The starting design was a 117-residue nanobody modelled against a largely helical face of a response regulator from an unclassified Cyanobium. All structures and binding effects described here were computed, and none was measured.

Target sequence: MSGHQKHLSVAVVDDDPRIRELLALELADLGSTATVYASAEELLVDPQCPGFDLLLLDLVLPGIDGFKALQRLRAKGHQGQIVIISANWNLGRSQQLIAAGANDYIVKTSLLEQLPELLANLLPGLKPCPGQERALQSA

Starting nanobody: EVQLVESGGGLVQPGGSLRLSCVGSGRFSDSYSTGWYRQAPGQEPEFLARIYGNGNTFYADSVKGRFTISRDLAKSTVYLQMDYLKPEDTAVYYCNARFFGPSGSAWGQGTQVTVSS

Here is the predicted structure of the unmutated complex.
């Protein structure tokens, strides 16, 4: 049975603690688990990083910014969904982010209103688990 | 300042219906969403439904199909229509408004719903 509420593992990277808190509350209501990070550096060194279904990644961060973080995640082979969030919309920046491997680019105020639809449109398990594929091949 | 006042609770028989109202004042119009929660004694609060500024709604699985959230923007009011009520729906019902910015959210004081024969 396919339902609206999916238990997704979501990382939230934003240097504003109020955004982290609001998104964690919204995600909890929607039945998902949020892990919050104040910086991209904290996310990138966390062993949990490869296991997130969705990363909500602030574009403007101190230190490693969201664009550089996106590039590093994709270069390391991260297969999860990455949605860049920003205070302001910019068409040219949106195109650059998508070309760099982001799945979407959303203004933060719009994100808070669109989160149920964003999560409902995610397709968990889009890529085969490497261990599962290897087990099938070696049997 | 934001104040939320719930009303419409009461005693109802199993299978009955109630409509709760949450009237907001002050900066309520600045909220990006309003939701309903309930809490029975000794339990953690349970999320029920939320309506967003763009009109989108979301429901917890436990009440989907029985509860409907709606709003009247002119009256600064958010409603929870509760149909086919069961004894396990007995709780204090709270509305909650969320804001982008300081404070984060505001809660009403709650309204009691009792489903009993």
């Amino acid at each position: 049975m396919s339902g609206h509420q999916k238990h997704l593992s979501v990382a939230v990277v934003d240097d504003d603690p109020r955004i982290r808190e609001l998104l964690a509350l919204e995600l909890a209501d929607l039945g998902s688990t949020a892990t919050v990070y104040a910086s991209a550096e904290e996310l990138l060194v966390d062993p949990q990083c490869p296991g997130f279904d969705l990363l909500l990644l602030d574009l403007v961060l101190p230190g490693i910014d969201g664009f550089k973080a996106l590039q590093r995640l994709r270069a390391k082979g991260h297969q999860g969904q990455i949605v860049i969030i920003s205070a302001n919309w910019n068409l040219g920046r949106s195109q650059q982010l998508i070309a760099a491997g982001a799945n979407d680019y959303i203004v933060k105020t719009s994100l808070l209103e669109q989160l149920p639809e964003l999560l409902a449109n995610l397709l968990p398990g889009l890529k085969p688990c490497p261990g599962q594929e290897r087990a099938l091949q070696s049997a | 300042e934001v104040q939320l006042v719930e009303s419409g609770g009461g005693l109802v028989q199993p299978g009955g219906s109630l409509r709760l109202s949450c009237v907001g004042s002050g900066r309520f119009s600045d909220s990006y969403s309003t939701g309903w929660y309930r809490q029975a004694p000794g339990q953690e609060p349970e999320f029920l439904a939320r309506i967003y500024g763009n009109g989108n709604t979301f429901y917890a699985d436990s009440v989907k199909g029985r509860f409907t959230i709606s709003r009247d923007l002119a009256k600064s009011t958010v409603y929870l229509q509760m149909d086919y009520l069961k004894p396990e729906d007995t709780a204090v019902y709270y509305c909650n408004a969320r804001f982008f910015g300081p404070s984060g959210s505001a809660w009403g004081q709650g309204t009691q719903v009792t489903v009993s024969s």

Residues are numbered sequentially along each chain, not by an antibody scheme, and belong to the binder unless assigned to the target. Y32, Y52 and R98 converged on target E26, while Y37, F47, R50, F58 and R98 surrounded target D29. N54 and N56 in CDR2 reached target E113 and E117, and F100 in CDR3 rested on target I19, T109 and L112.

The first mutant combined Y32K in CDR1 with G53Q in CDR2. Y32 had hydrogen-bonded to target E26 and lain against target L112, while G53 grazed target E113. According to the prediction, the mutant bound far worse than the starting design. No reliable pose emerged, so losing the aromatic ring was only one possible cause.

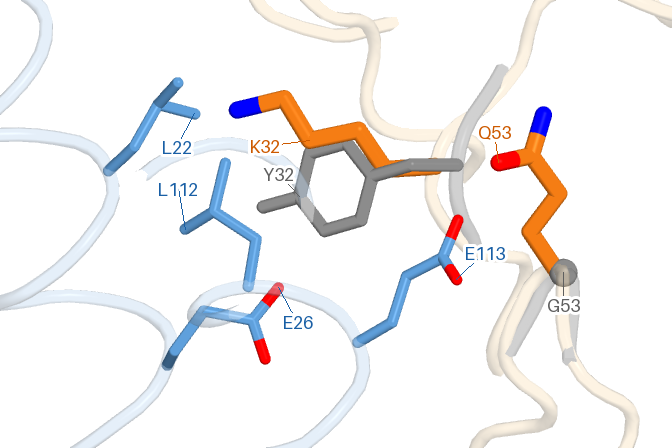
Y32K and G53Q superposed on the earlier pose near target E26, L112 and E113, with old side chains gray, new ones orange and target residues blue. Throughout, dashed lines are the polar contacts of just the one model drawn; the description keeps to bonds found in a majority of the models.

Y32F was paired with F100W, altering the tyrosine bonded to target E26 and the ring covering target I19, T109 and L112. Benchmarked against the starting design, the mutant ranked far lower for predicted binding. It could not be placed confidently; the missing hydroxyl, the bulkier indole or both may have been responsible.

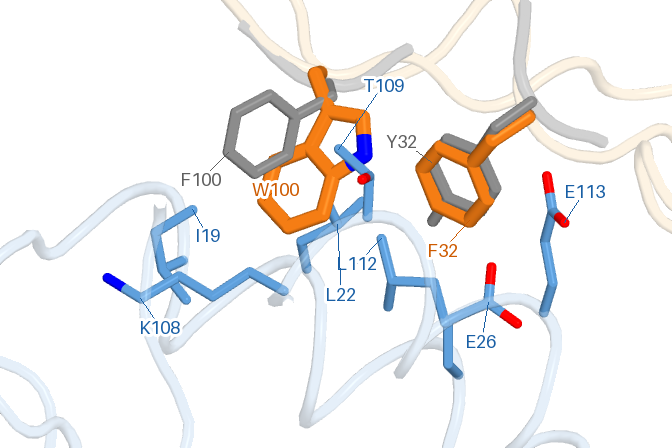
F100W and Y32F beside target I19, E26, T109 and L112.

N54S and N56K replaced asparagines that had hydrogen-bonded to the backbone of target E113 and to target E117, respectively. Their effect was a large boost in predicted binding, and both were carried forward. S54 hydrogen-bonded to target E113, while K56 bonded to that residue's backbone and formed a salt bridge with target E117. Elsewhere, D61 gained a hydrogen bond to the backbone of target Q5, and Y52 lost contact with target P116. A positive charge plausibly suited this acidic patch, although neither substitution was tested alone.

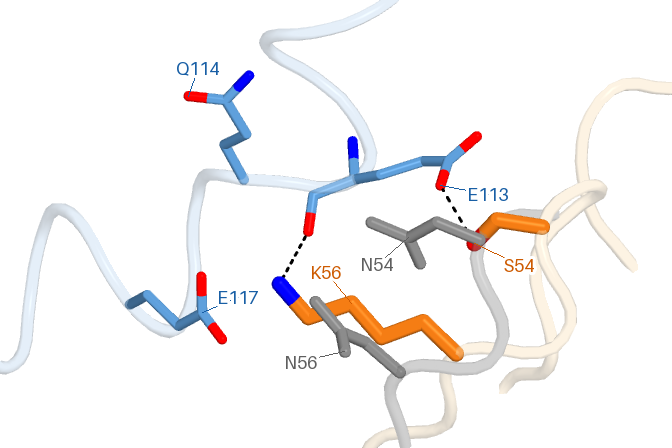
N56K and N54S beside target E113, Q114 and E117.

Y52L and F100L exchanged two aromatics for leucine. Y52 had hydrogen-bonded to target E26 and touched target L112 and E113; F100 had covered target I19, K108 and T109. Grafting the pair onto the best design so far greatly loosened its predicted grip. No dependable pose resulted, but leucine could not have preserved the tyrosine's hydrogen bond.

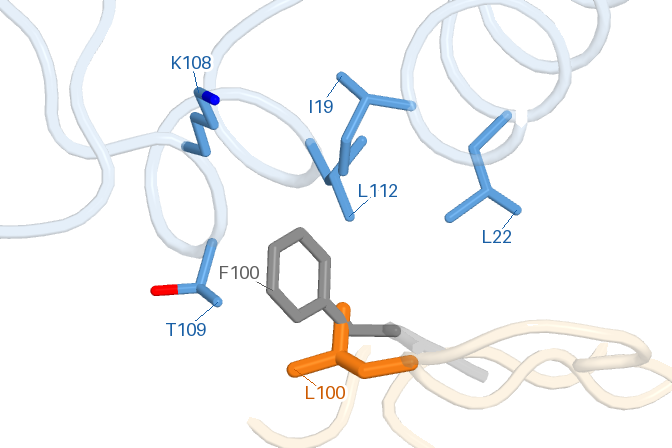
F100L superposed on the earlier pose near target I19, K108 and T109.

Y32T and R50I replaced the tyrosine lying against target L22, E26 and L112 and the arginine salt-bridged to target D29. The mutant was predicted to bind far worse than the best design so far. Its placement was uncertain, perhaps because both acidic residues lost a partner at once.

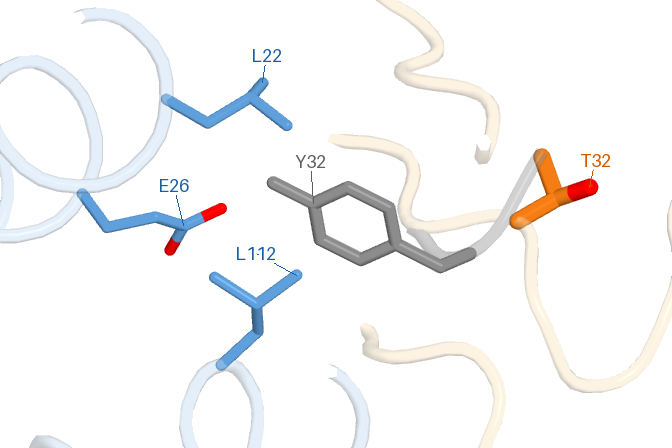
Y32T superposed on the earlier pose near target L22, E26 and L112.

Y32F was next combined with the reversion K56N. Y32 had hydrogen-bonded to target E26, and K56 had engaged target E113 and E117. Against the best design so far, the mutant ranked far lower for computed binding. F32 still touched target L22 and L112 but not E26, and N56 only brushed target E117. Contacts from D61 to target Q5 and from F100 to target K108 also disappeared. Losing polar anchors at two sites probably explained the decline.

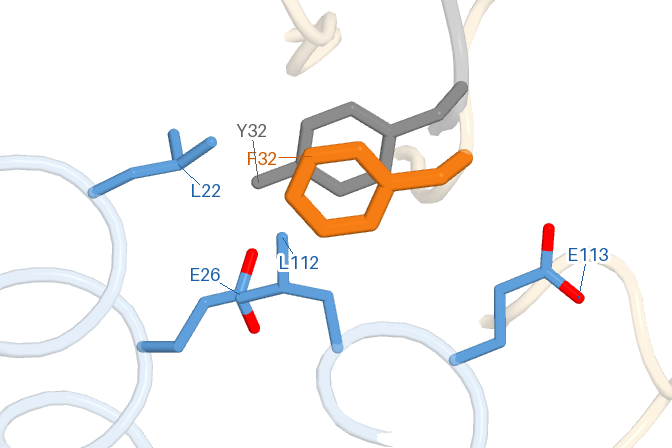
Y32F beside target L22, E26, L112 and E113.

K56N and F100K removed the lysine paired with target E117 and placed one where phenylalanine had met target I19, K108 and T109. Together they sharply reduced predicted binding. No trustworthy pose was obtained; besides sacrificing a salt bridge, the mutant may have put a charge on a mostly nonpolar patch beside a target lysine.

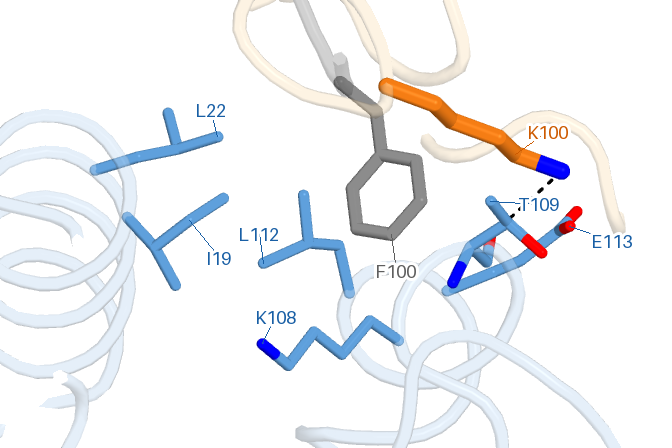
F100K beside target I19, K108, T109 and L112.

F58I changed a CDR2 ring that had spanned target G3, H4, Q5, L30 and P116. Introducing it into the best design so far loosened the modelled grip. I58 retained only target L30 and P116, suggesting that the smaller, branched side chain could not also reach the target's N-terminal loop.

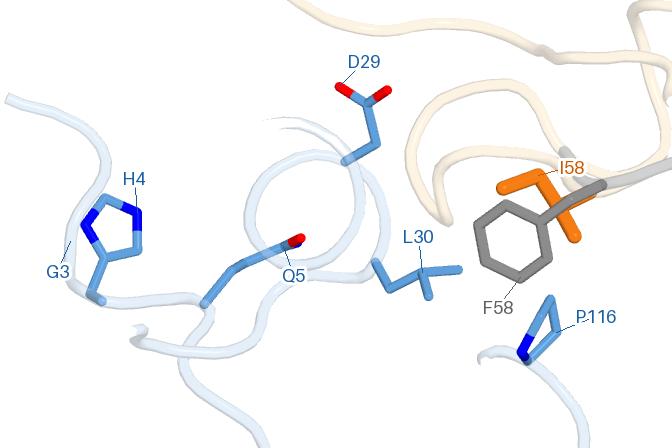
F58I beside target G3, H4, Q5, L30 and P116.

F100L, G101D and P102R altered consecutive CDR3 positions. F100 had contacted target I19, K108 and T109, whereas G101 and P102 skimmed target R18. According to the prediction, this mutant bound better, and it became the best design so far. L100 lay against target T109 and L112, D101 and R102 still scarcely reached target R18, and K64 gained a hydrogen bond to the backbone of target G3. These contacts did not clearly explain the gain or single out one substitution.

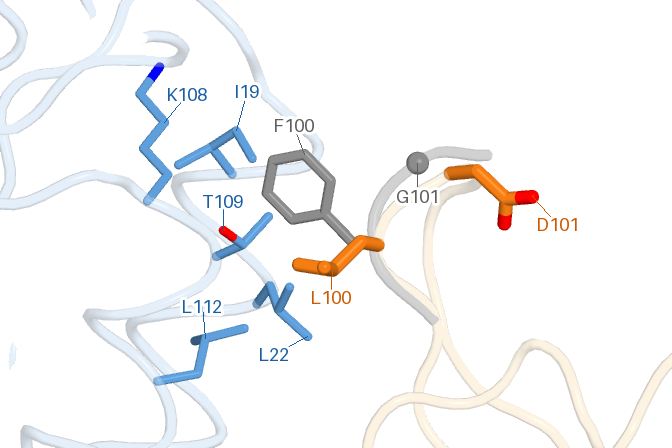
F100L and G101D near target I19, K108, T109 and L112.

R50G and L100N replaced the arginine paired with target D29 and the leucine touching target T109 and L112. Benchmarked against the best design so far, the mutant ranked far lower for predicted binding. It had no reliable pose, possibly because a salt bridge and a hydrophobic contact were removed together.

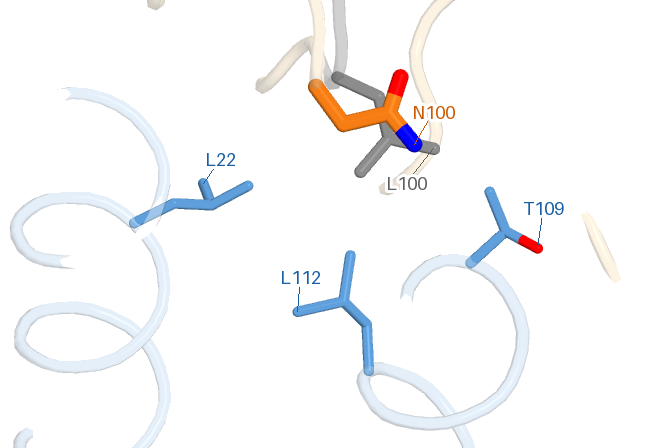
L100N superposed on the earlier pose near target L22, T109 and L112.

R98I and R102T exchanged two CDR3 arginines. R98 had stretched along target L22 and L25 and formed salt bridges with target E26 and D29; R102 had only grazed target R18. The result was a steep drop in expected binding. Although no convincing pose emerged, the more extensive contacts of R98 made its loss the likelier cause.

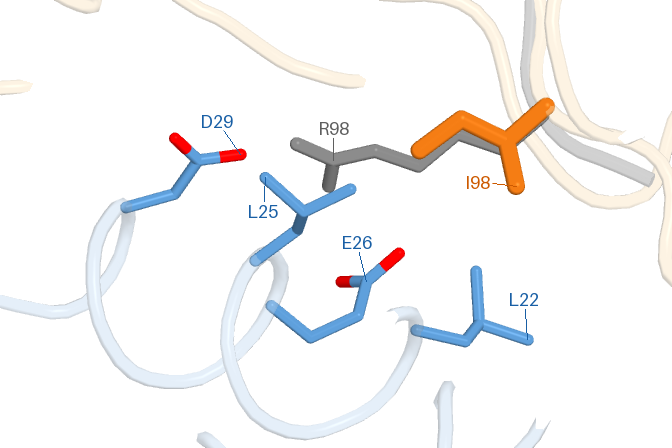
R98I superposed on the earlier pose near target L22, L25, E26 and D29.

L100F and R102G changed the leucine on target T109 and L112 and the arginine near target R18. Grafting them onto the best design so far left its predicted grip about the same, and they were not retained. F100 added target I19 and K108, the G102 backbone hydrogen-bonded to target R18, and D61 replaced F58 against target H4. The added contacts brought no evident benefit, perhaps offset by glycine's flexibility or the lost charge.

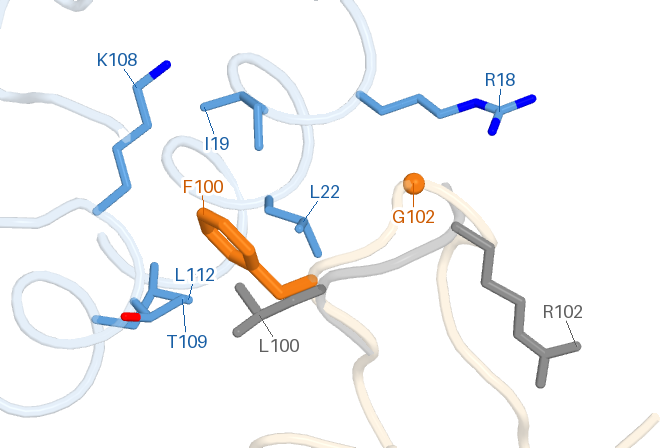
L100F and R102G beside target R18, I19, K108, T109 and L112.

K56R, R98Y and D101N were introduced together. K56 had paired with target E117 and R98 with target E26 and D29, while D101 brushed target R18. The mutant was predicted to bind far worse than the best design so far. Its pose was unresolved, but tyrosine's inability to form the salt bridges of R98 offered a plausible reason.

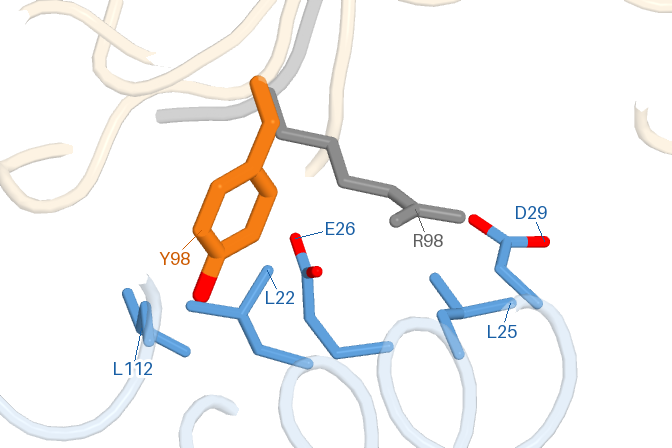
R98Y superposed on the earlier pose near target L22, L25, E26 and D29.

Y32L and F58S replaced one ring contacting target L22, E26 and L112 and another linking the target's N-terminal loop with its L30 and P116. The mutant ranked below the best design so far for computed binding. L32 kept only target L112, and S58 hardly reached target L30 and P116. D61 and K64 lost their hydrogen bonds to the target's loop. New contacts from Y52 to target L112 and from L100 to target I19 apparently did not compensate.

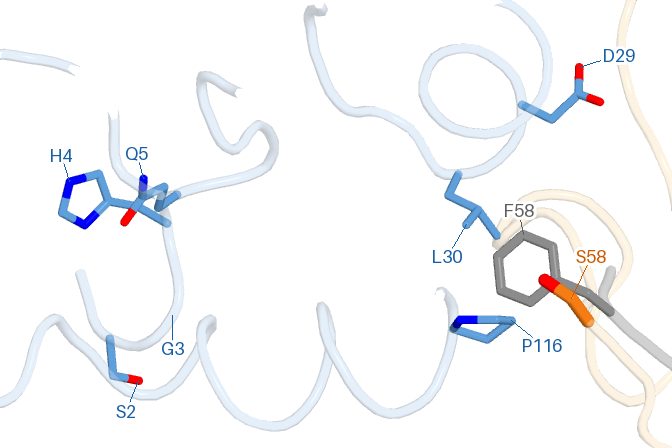
F58S beside target G3, H4, Q5, L30 and P116.

Y32T alone shortened the side chain that had hydrogen-bonded to target E26 and touched target L22 and L112. Its effect was to reduce predicted binding. T32 made no persistent contact, probably being too short. R50 gained a salt bridge to target E26 and Y52 gained packing against target L112 and P116, but R98 lost packing against target E26, as did L100 against target T109.

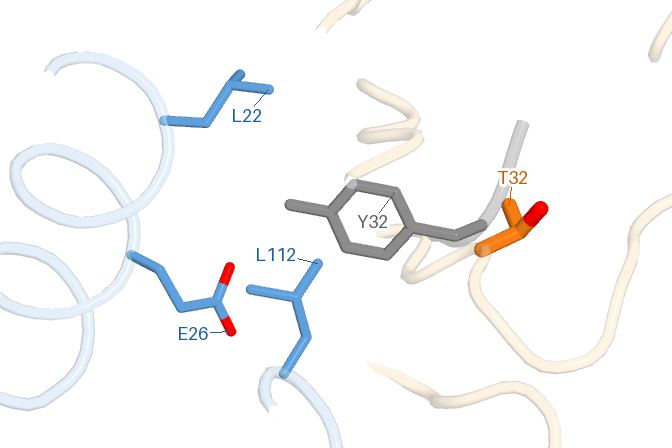
Y32T beside target L22, E26 and L112.

Y32F alone removed just the hydroxyl that had bonded to target E26. Placing it in the best design so far loosened the modelled grip. F32 still lay against target L22, E26 and L112, which pointed to the missing hydrogen bond as the cause.

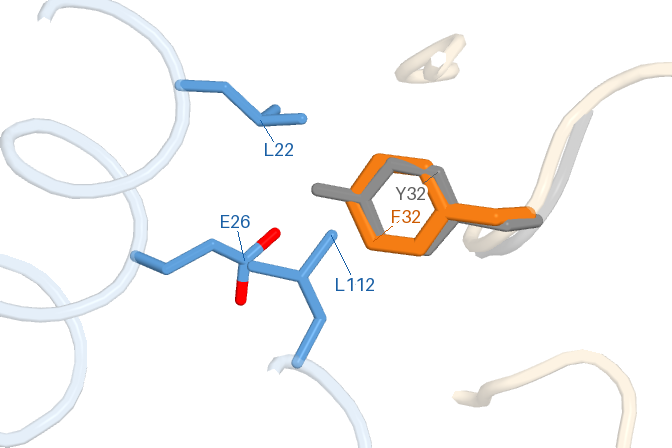
Y32F beside target L22, E26 and L112.

T57L, F58V and R98Y were combined. T57 had made no lasting contact, F58 had spanned the target's N-terminal loop, L30 and P116, and R98 had bridged target E26 and D29. According to the prediction, the mutant bound far worse than the best design so far. It could not be positioned reliably, like the other mutants lacking R98, although shrinking F58 may have contributed.

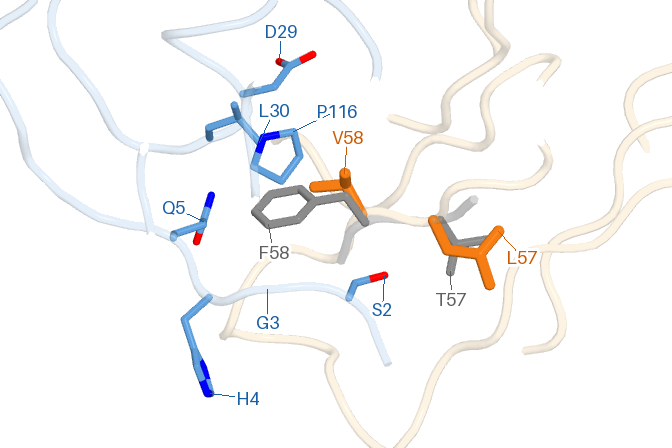
F58V and T57L superposed on the earlier pose near target H4, Q5, L30 and P116.

L100F alone replaced the leucine resting on target T109 and L112. Benchmarked against the best design so far, the mutant ranked higher for predicted binding and was retained. F100 kept both contacts, added target I19 and K108, and hydrogen-bonded through its backbone to target R18. The larger ring probably filled this patch better, implying that the earlier CDR3 gain had come from G101D, P102R or both.

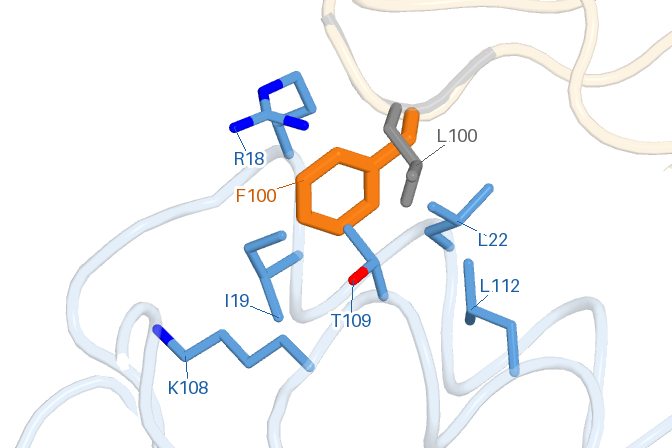
L100F beside target R18, I19, K108, T109 and L112.

This mutant was the best design overall, differing from the start by N54S, N56K, G101D and P102R. Its interface was modelled with confidence, and its predicted binding was far better than that of the starting design.

Final nanobody: EVQLVESGGGLVQPGGSLRLSCVGSGRFSDSYSTGWYRQAPGQEPEFLARIYGSGKTFYADSVKGRFTISRDLAKSTVYLQMDYLKPEDTAVYYCNARFFDRSGSAWGQGTQVTVSS

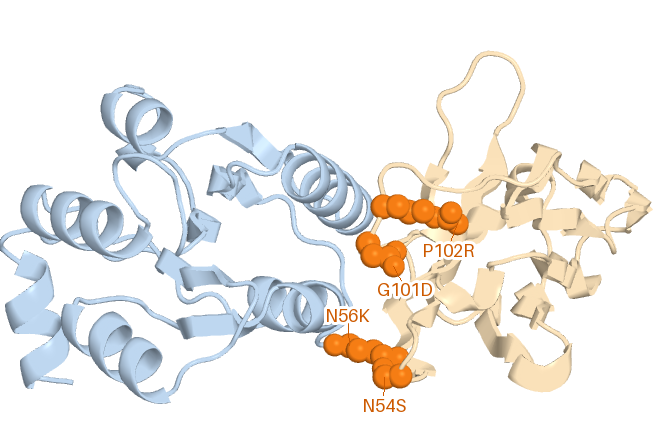
The final complex, with the target pale blue, the binder pale orange and side chains that differ from the start as orange spheres.

Overall, the predictions favored a binder that met this target's acidic residues with positive charges and hydrogen-bond donors: tyrosines at 32 and 52 for target E26, arginine at 50 for target D29, and arginine at 98 for both. Serine at 54 and lysine at 56 together suited target E113 and E117. Phenylalanine was preferred at 58, spanning the target's N-terminal loop, L30 and P116, and at 100, covering target I19, K108, T109 and L112. D101 and R102 were favored as a pair, for unclear reasons.

Single substitutions argued against removing the hydroxyl of Y32 or trading the rings at 32, 58 and 100 for smaller side chains. The predictions also disfavored every mutant that replaced R50, Y52 or R98, or put tryptophan, lysine or asparagine at 100, although those changes were examined only in combinations.